Side-chain replacements in a minibinder against a molluscan MD-2-related protein

The target is an MD-2-related lipid-recognition domain-containing protein from Mollusca.

Target sequence: MIRVCIFLALLSISFADNVKFKDCGSVVGKINSVDVNPCPTEPCQLKKNTNVTISMDFLPNSNSATFKTVVHGIIGGVPVPFPTANGDVNPPVPIQQNQKITYTNAIFVEPAYPKISLVVKWEIQDSTGKDFACFVVPAMIVG

Starting binder sequence: DPDNLVRGRLYVLDEDDNKPDPGGAIAEVNLKTRELTIRRLDPDAPDYEPLLMLIPPDPQNPDLATVFAKLRERKDGKTREVYGFLLLTRQ

Co-folded model of the target and the binder:
Amino acid sequence: MIRVCIFLALLSISFADNVKFKDCGSVVGKINSVDVNPCPTEPCQLKKNTNVTISMDFLPNSNSATFKTVVHGIIGGVPVPFPTANGDVNPPVPIQQNQKITYTNAIFVEPAYPKISLVVKWEIQDSTGKDFACFVVPAMIVG
Amino acid sequence: DPDNLVRGRLYVLDEDDNKPDPGGAIAEVNLKTRELTIRRLDPDAPDYEPLLMLIPPDPQNPDLATVFAKLRERKDGKTREVYGFLLLTRQ
Repeated sequence: MIRVCIFLALLSISFADNVKFKDCGSVVGKINSVDVNPCPTEPCQLKKNTNVTISMDFLPNSNSATFKTVVHGIIGGVPVPFPTANGDVNPPVPIQQNQKITYTNAIFVEPAYPKISLVVKWEIQDSTGKDFACFVVPAMIVG
Repeated sequence: DPDNLVRGRLYVLDEDDNKPDPGGAIAEVNLKTRELTIRRLDPDAPDYEPLLMLIPPDPQNPDLATVFAKLRERKDGKTREVYGFLLLTRQ
């Protein structure tokens, strides 16, 4: 149900900055939600020289002493690595099967990044390299 | 110094069709000095001048270097600004 009784012209706005995403292979987990802030409209406009925060809830299906964040920007079909901080999980590592995790991270949108539309592929890997979470979202880097 | 020098084909991004084009140029980056040199492989290829360069640190993948650049492209008396990137592996 669209909550547009106040602002019909803003039908693209989701609650709490939840974004539509596609799962790309969360083989040892299940993604419940992905939040991007700021993202008042989709596709998210990632403004250069600003910070963008990512929050995600997922349910692990394996135990792991560690996790690893891996981010690619898919630009015209070319997967380009975007080096990213590892982020934080709550509860902290070790990650326990069937215990819901809130993952948080932030990226700084660098001025040298291209001003284009891309697909962001975001992975959270367990200690063996299997994906607790894999999601893709379309985005635009703006100036 | 070959331990700090990486070389790769320059991909140039055409914003209108959002397709990276491997232009007729080779880029060399010294990861210690952070200098970028771009050389044409073809006399008909555009000349590229780096305007802005970023080599983001990647402690999780130390053998991979991603370089982002904003470039001035010159061809046939015309200039424009374009974006480029390099996907480089340390040798």

All structures and binding effects described here are predicted by computation, not measured at the bench.

The first design changes binder Leu54 to Val, at a strand position where leucine lies against target Glu110 and Tyr113. Predicted binding is enhanced, and this mutant becomes the reference, the design on which replacements are made and judged. Valine keeps both neighbours and adds target Ala112, while binder Asn61 gains a hydrogen bond to target Lys68. The shorter, β-branched side chain probably suits the strand and allows a closer fit.

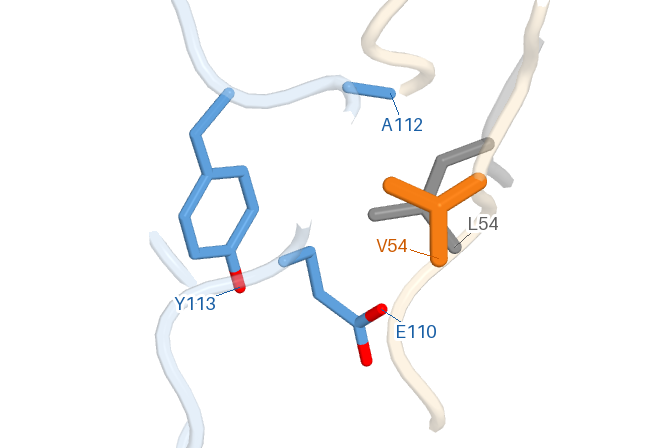
Leu54 to Val beside target Glu110, Ala112 and Tyr113, with the old side chain gray, the new one orange and target residues blue. Each close-up shows one of several predicted models, with close polar atoms joined by dashes; the text goes by what most predictions agree on, which may be fewer bonds.

Binder Tyr83 hydrogen-bonds to target Lys48 and rests against Tyr113, Pro114 and Lys115. Changing Tyr83 to Phe makes predicted binding weaker, so tyrosine stays. The ring still meets target Tyr113 and Pro114 but reaches neither lysine, suggesting that this position needs more reach than phenylalanine offers.

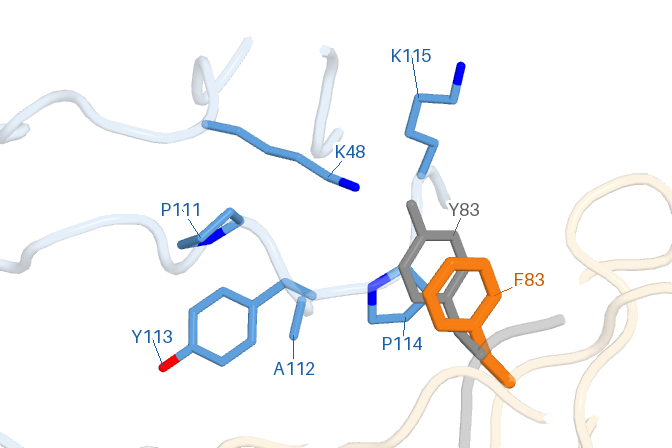
Tyr83 to Phe, with target Lys48 and Pro111 through Lys115.

Next comes Pro56 to Leu, where the binder's proline touches target Pro83 and Tyr113. This variant is expected to associate far more readily than the reference and takes its place. Leucine has the same partners, and some contacts elsewhere disappear, including the Asn61 hydrogen bond. The gain may instead come from the backbone, since leucine fits a strand much better than proline.

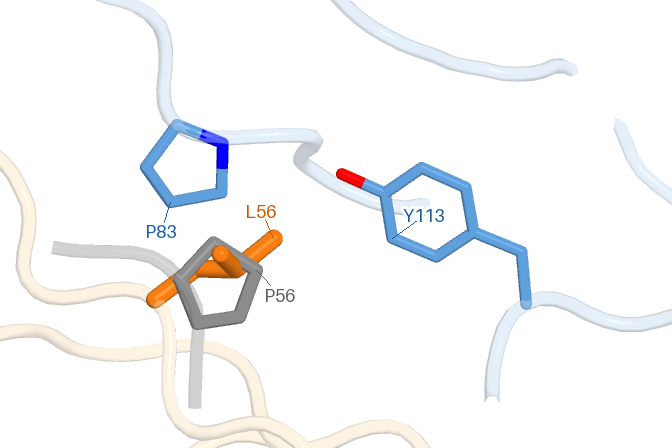
Pro56 to Leu, with target Pro83 and Tyr113.

Leu52 to Phe is paired with Tyr83 to Trp. The binder's leucine sits against target Pro111 and Ala112, and its tyrosine spans target Lys48 and Tyr113 through Lys115. Modelled binding is greatly diminished, and neither replacement is kept. Phe52 only grazes target Ala112, while Trp83 gains that alanine but loses both lysines. A ring at 52 may fit this loop poorly, though the pair cannot separate the effects.

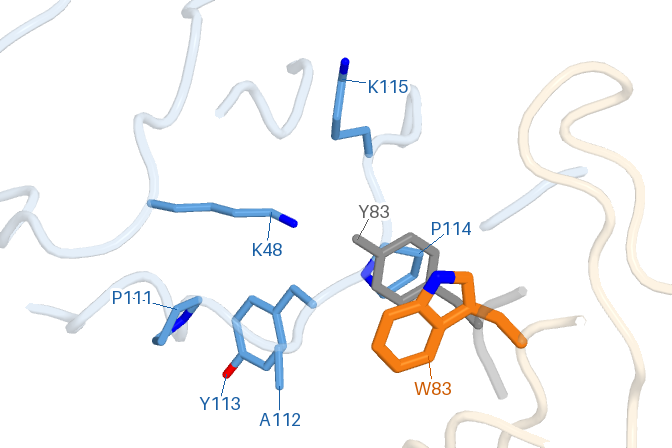
Tyr83 to Trp, with target Lys48 and Pro111 through Lys115.

Binder Met53 and Ala69, on adjacent strands, only brush target Ala112. Changing Met53 to Tyr and Ala69 to Leu makes predicted binding stronger, and both enter the reference. The new side chains are just as peripheral, so the contacts do not explain the gain, and neither can be credited alone.

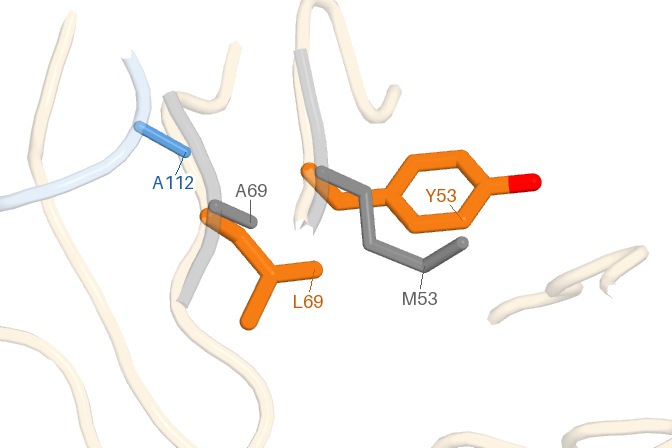
Met53 to Tyr and Ala69 to Leu, with target Ala112.

Phe68 to Val replaces a binder ring seated among target Val80, Phe82, Ala112, Tyr113 and Pro114. The variant is predicted to associate far less readily than the reference and is dropped. Valine reaches only target Phe82 and Tyr113, and is probably too small to fill this hydrophobic patch.

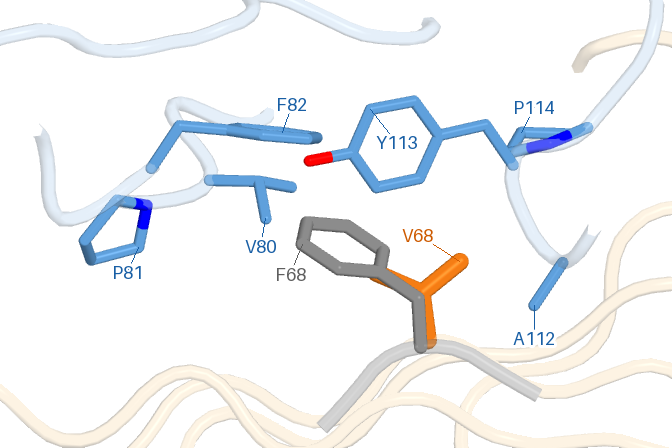
Phe68 to Val, with target Val80 through Phe82 and Ala112 through Pro114.

Leu52 to Trp returns to the binder position facing target Pro111 and Ala112. Computed binding is sharply diminished, so leucine stays. Tryptophan touches the same residues, leaving no obvious explanation in the contacts. Taken with the earlier Phe52 design, however, it suggests limited room beside this loop.

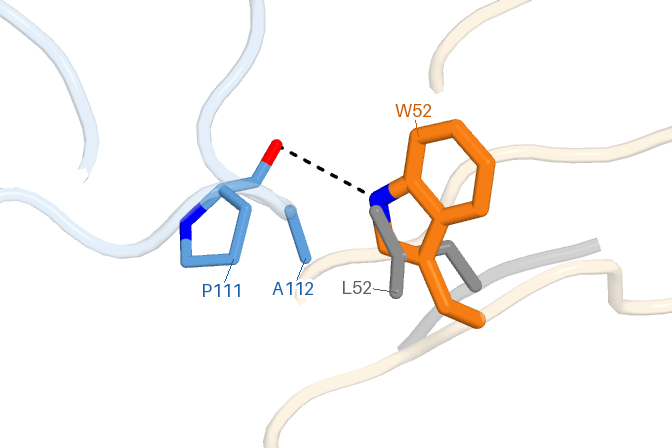
Leu52 to Trp, with target Pro111 and Ala112.

Binder Thr66 hydrogen-bonds to the backbone of target Pro81 and touches Pro83, while binder Phe68 occupies the hydrophobic patch. Changing Thr66 to Tyr and Phe68 to Tyr makes predicted binding much weaker, and the reference stands. Tyr66 meets both prolines without the hydrogen bond, whereas Tyr68 keeps the ring's partners and bonds to the Pro81 backbone itself. Crowding at 66 or the cost of burying a hydroxyl at 68 could be responsible.

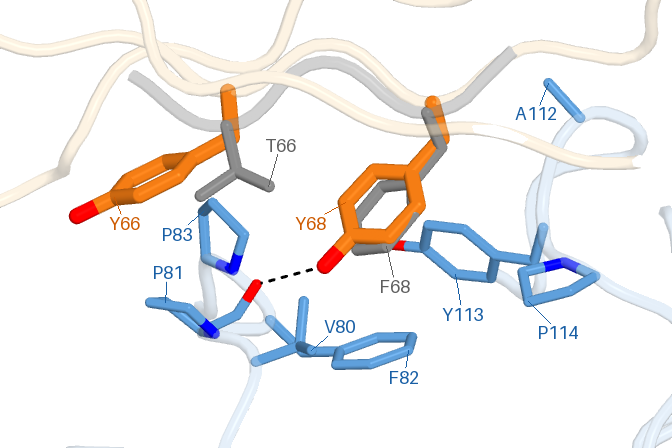
Thr66 to Tyr and Phe68 to Tyr, with target Val80 through Pro83 and Ala112 through Pro114.

Leu86 to Ala shortens a binder strand residue with no persistent target contact. The variant is expected to associate about as readily as the reference and is not adopted. Alanine also stays clear of the target, probably because this position faces away from it.

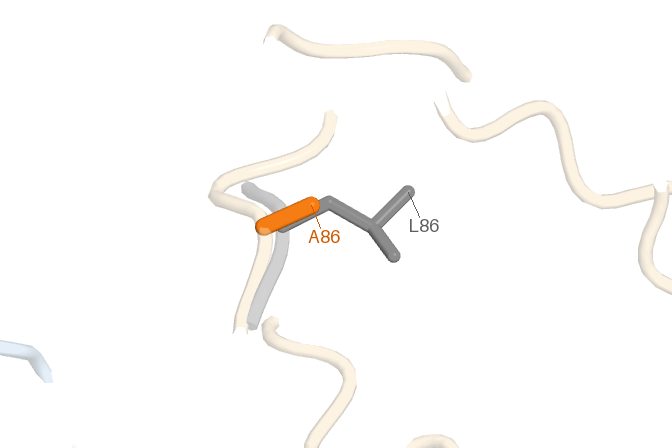
Leu86 to Ala, with no target residue near enough to draw.

Asn18 to Ser alters a binder strand residue lying against target Ile116. Predicted binding is diminished in this mutant, so asparagine stays. Serine merely skims target Ile75 and Gly76, and is presumably too short to maintain the Ile116 contact.

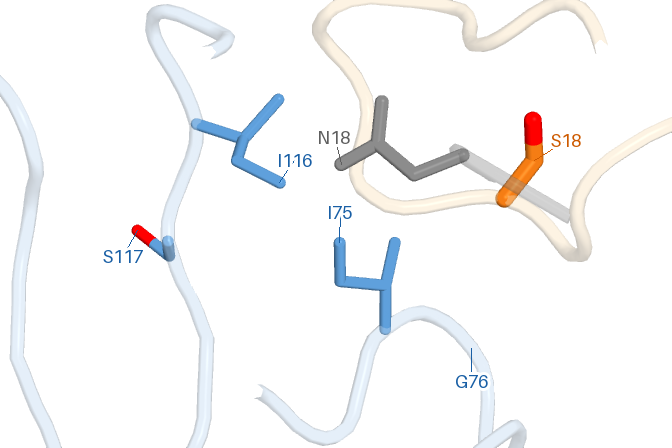
Asn18 to Ser, with target Ile75, Gly76, Ile116 and Ser117.

Binder Tyr53 grazes target Ala112, and binder Leu56 leans on target Pro83 and Tyr113. Changing Tyr53 to Leu and Leu56 to Phe makes modelled binding much weaker, and both are discarded. Each position keeps its partners, but contacts elsewhere with target Thr69, Ile75 and Ala112 are lost. The ring at 56 may shift the interface, although losing Tyr53 could also matter.

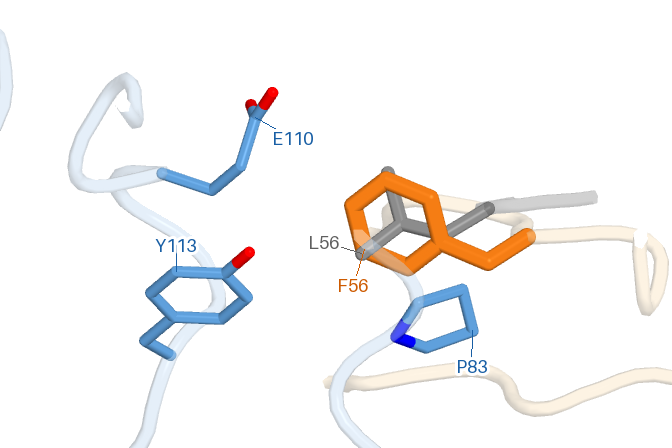
Leu56 to Phe, with target Pro83, Glu110 and Tyr113.

Leu52 to Val puts a smaller binder side chain where leucine meets target Pro111 and Ala112. This variant is predicted to associate about as readily as the reference, which is retained. Valine preserves both contacts, consistent with a site that accepts modest aliphatic groups more easily than rings.

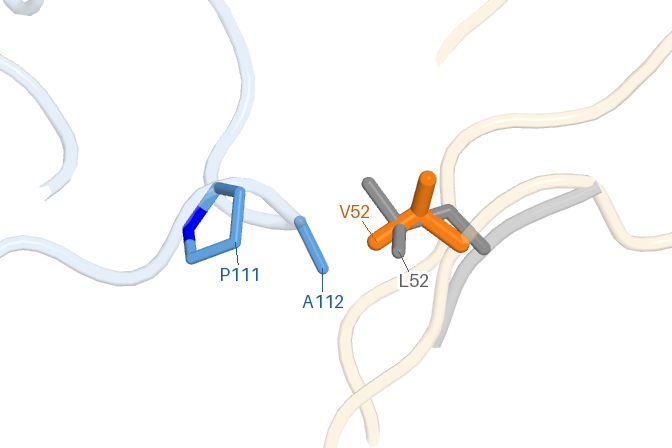
Leu52 to Val, with target Pro111 and Ala112.

Thr66 to Val swaps hydroxyl for methyl in the binder residue that bonds to the target's Pro81 backbone and touches Pro83. Computed binding is essentially preserved, and threonine stays. Valine rests against both prolines without the hydrogen bond, so nonpolar contact from a similarly shaped group can apparently substitute for it.

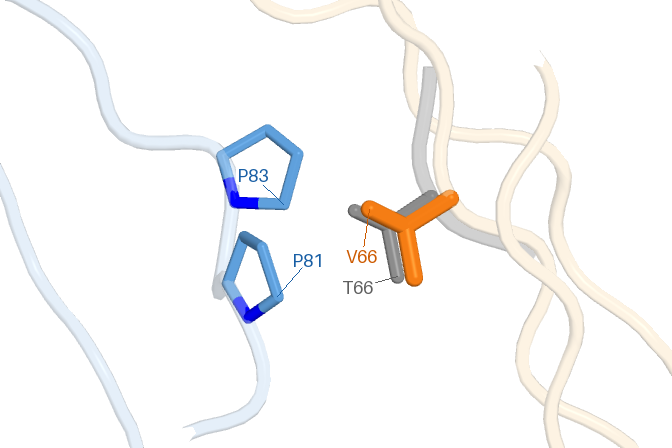
Thr66 to Val, with target Pro81 and Pro83.

Pro59, in a binder loop, touches target Pro83, while binder Phe68 bridges the target's Val80 and Tyr113 regions. Changing Pro59 to Phe and Phe68 to Ile makes predicted binding far weaker, and neither is kept. The binder cannot be placed reliably, so there are no new contacts to interpret. Losing the ring at 68 is a plausible cause, given the Val68 result, but the loop replacement may contribute.

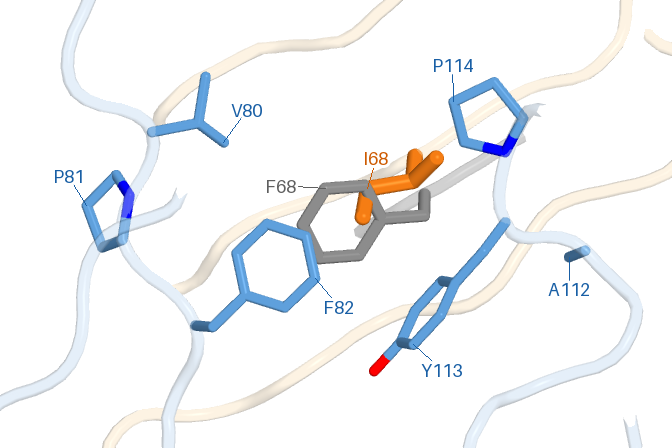
Phe68 to Ile, with target Val80 through Phe82 and Ala112 through Pro114.

Leu13 to Ile comes with Asp17 to Thr. The binder's leucine contacts target Ile75 and Pro114, and its loop aspartate brushes target Gly76. The variant is expected to associate about as readily as the reference and is not carried forward. Ile13 keeps the same partners, Thr17 has no lasting contact, and binder Asn18 gains a main-chain hydrogen bond with target Gly76. Either aliphatic residue seems adequate at 13.

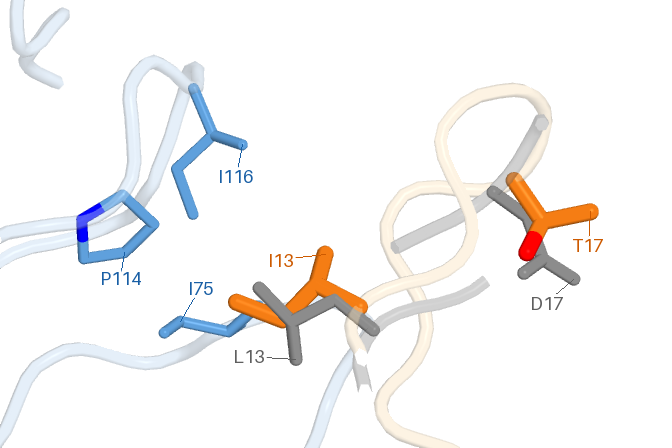
Leu13 to Ile and Asp17 to Thr, with target Ile75, Pro114 and Ile116.

Val6 to Tyr is combined with Tyr83 to Trp. The binder's valine has no stable target contact, while its Tyr83 bonds to target Lys48 and lies along Tyr113 through Lys115. Predicted binding is enhanced, and both replacements are kept. Tyr6 remains off the interface, and Trp83 gives up the hydrogen bond but covers target Ala112 through Lys115. That broader coverage may compensate, though neither replacement is tested alone. The result also points toward Phe52 as the likely problem in the earlier Trp83 design.

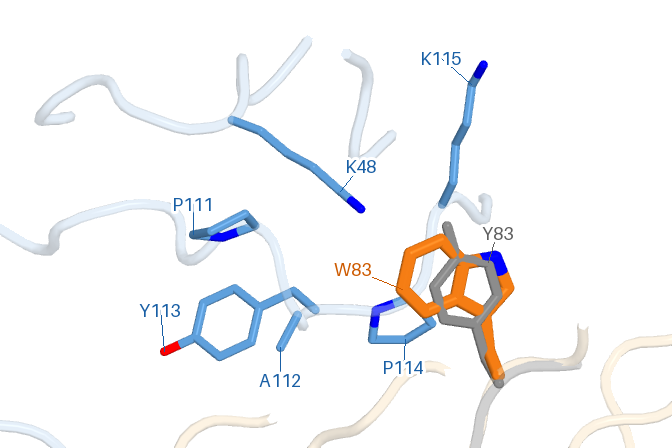
Tyr83 to Trp, with target Lys48 and Pro111 through Lys115.

This design is the best overall, with a confidently modelled interface and far better predicted binding than the start. It carries Val6 to Tyr, Met53 to Tyr, Leu54 to Val, Pro56 to Leu, Ala69 to Leu and Tyr83 to Trp.

Final binder sequence: DPDNLYRGRLYVLDEDDNKPDPGGAIAEVNLKTRELTIRRLDPDAPDYEPLLYVILPDPQNPDLATVFLKLRERKDGKTREVWGFLLLTRQ

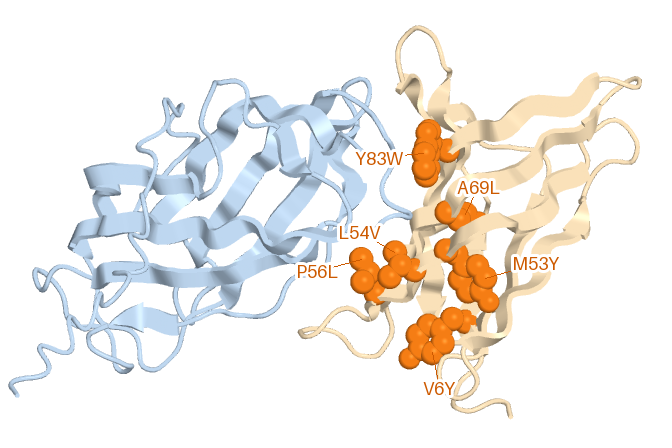
The whole final complex, with the target pale blue, the binder pale orange and side chains that differ from the start as orange spheres.

For this target, the predictions favor a largely hydrophobic sheet laid across target Val78 through Pro83 and the Glu110 through Ile116 loop. On the binder, they favor phenylalanine at 68 and a long aromatic side chain at 83, either tyrosine or, alongside Tyr6, tryptophan. Aliphatic residues surround these rings: leucine or valine at 52, valine at 54, leucine at 56, and leucine or isoleucine at 13. Position 66 accepts threonine or valine, asparagine is preferred to serine at 18, and Tyr53 and Leu69 are favored as a pair.

The predictions argue against a large ring at binder position 52, proline at 56, a small side chain at 68 and phenylalanine at 83. Phe56, Phe59, Tyr66, Tyr68 and Ile68 are also suspect, although each appears only in a paired replacement.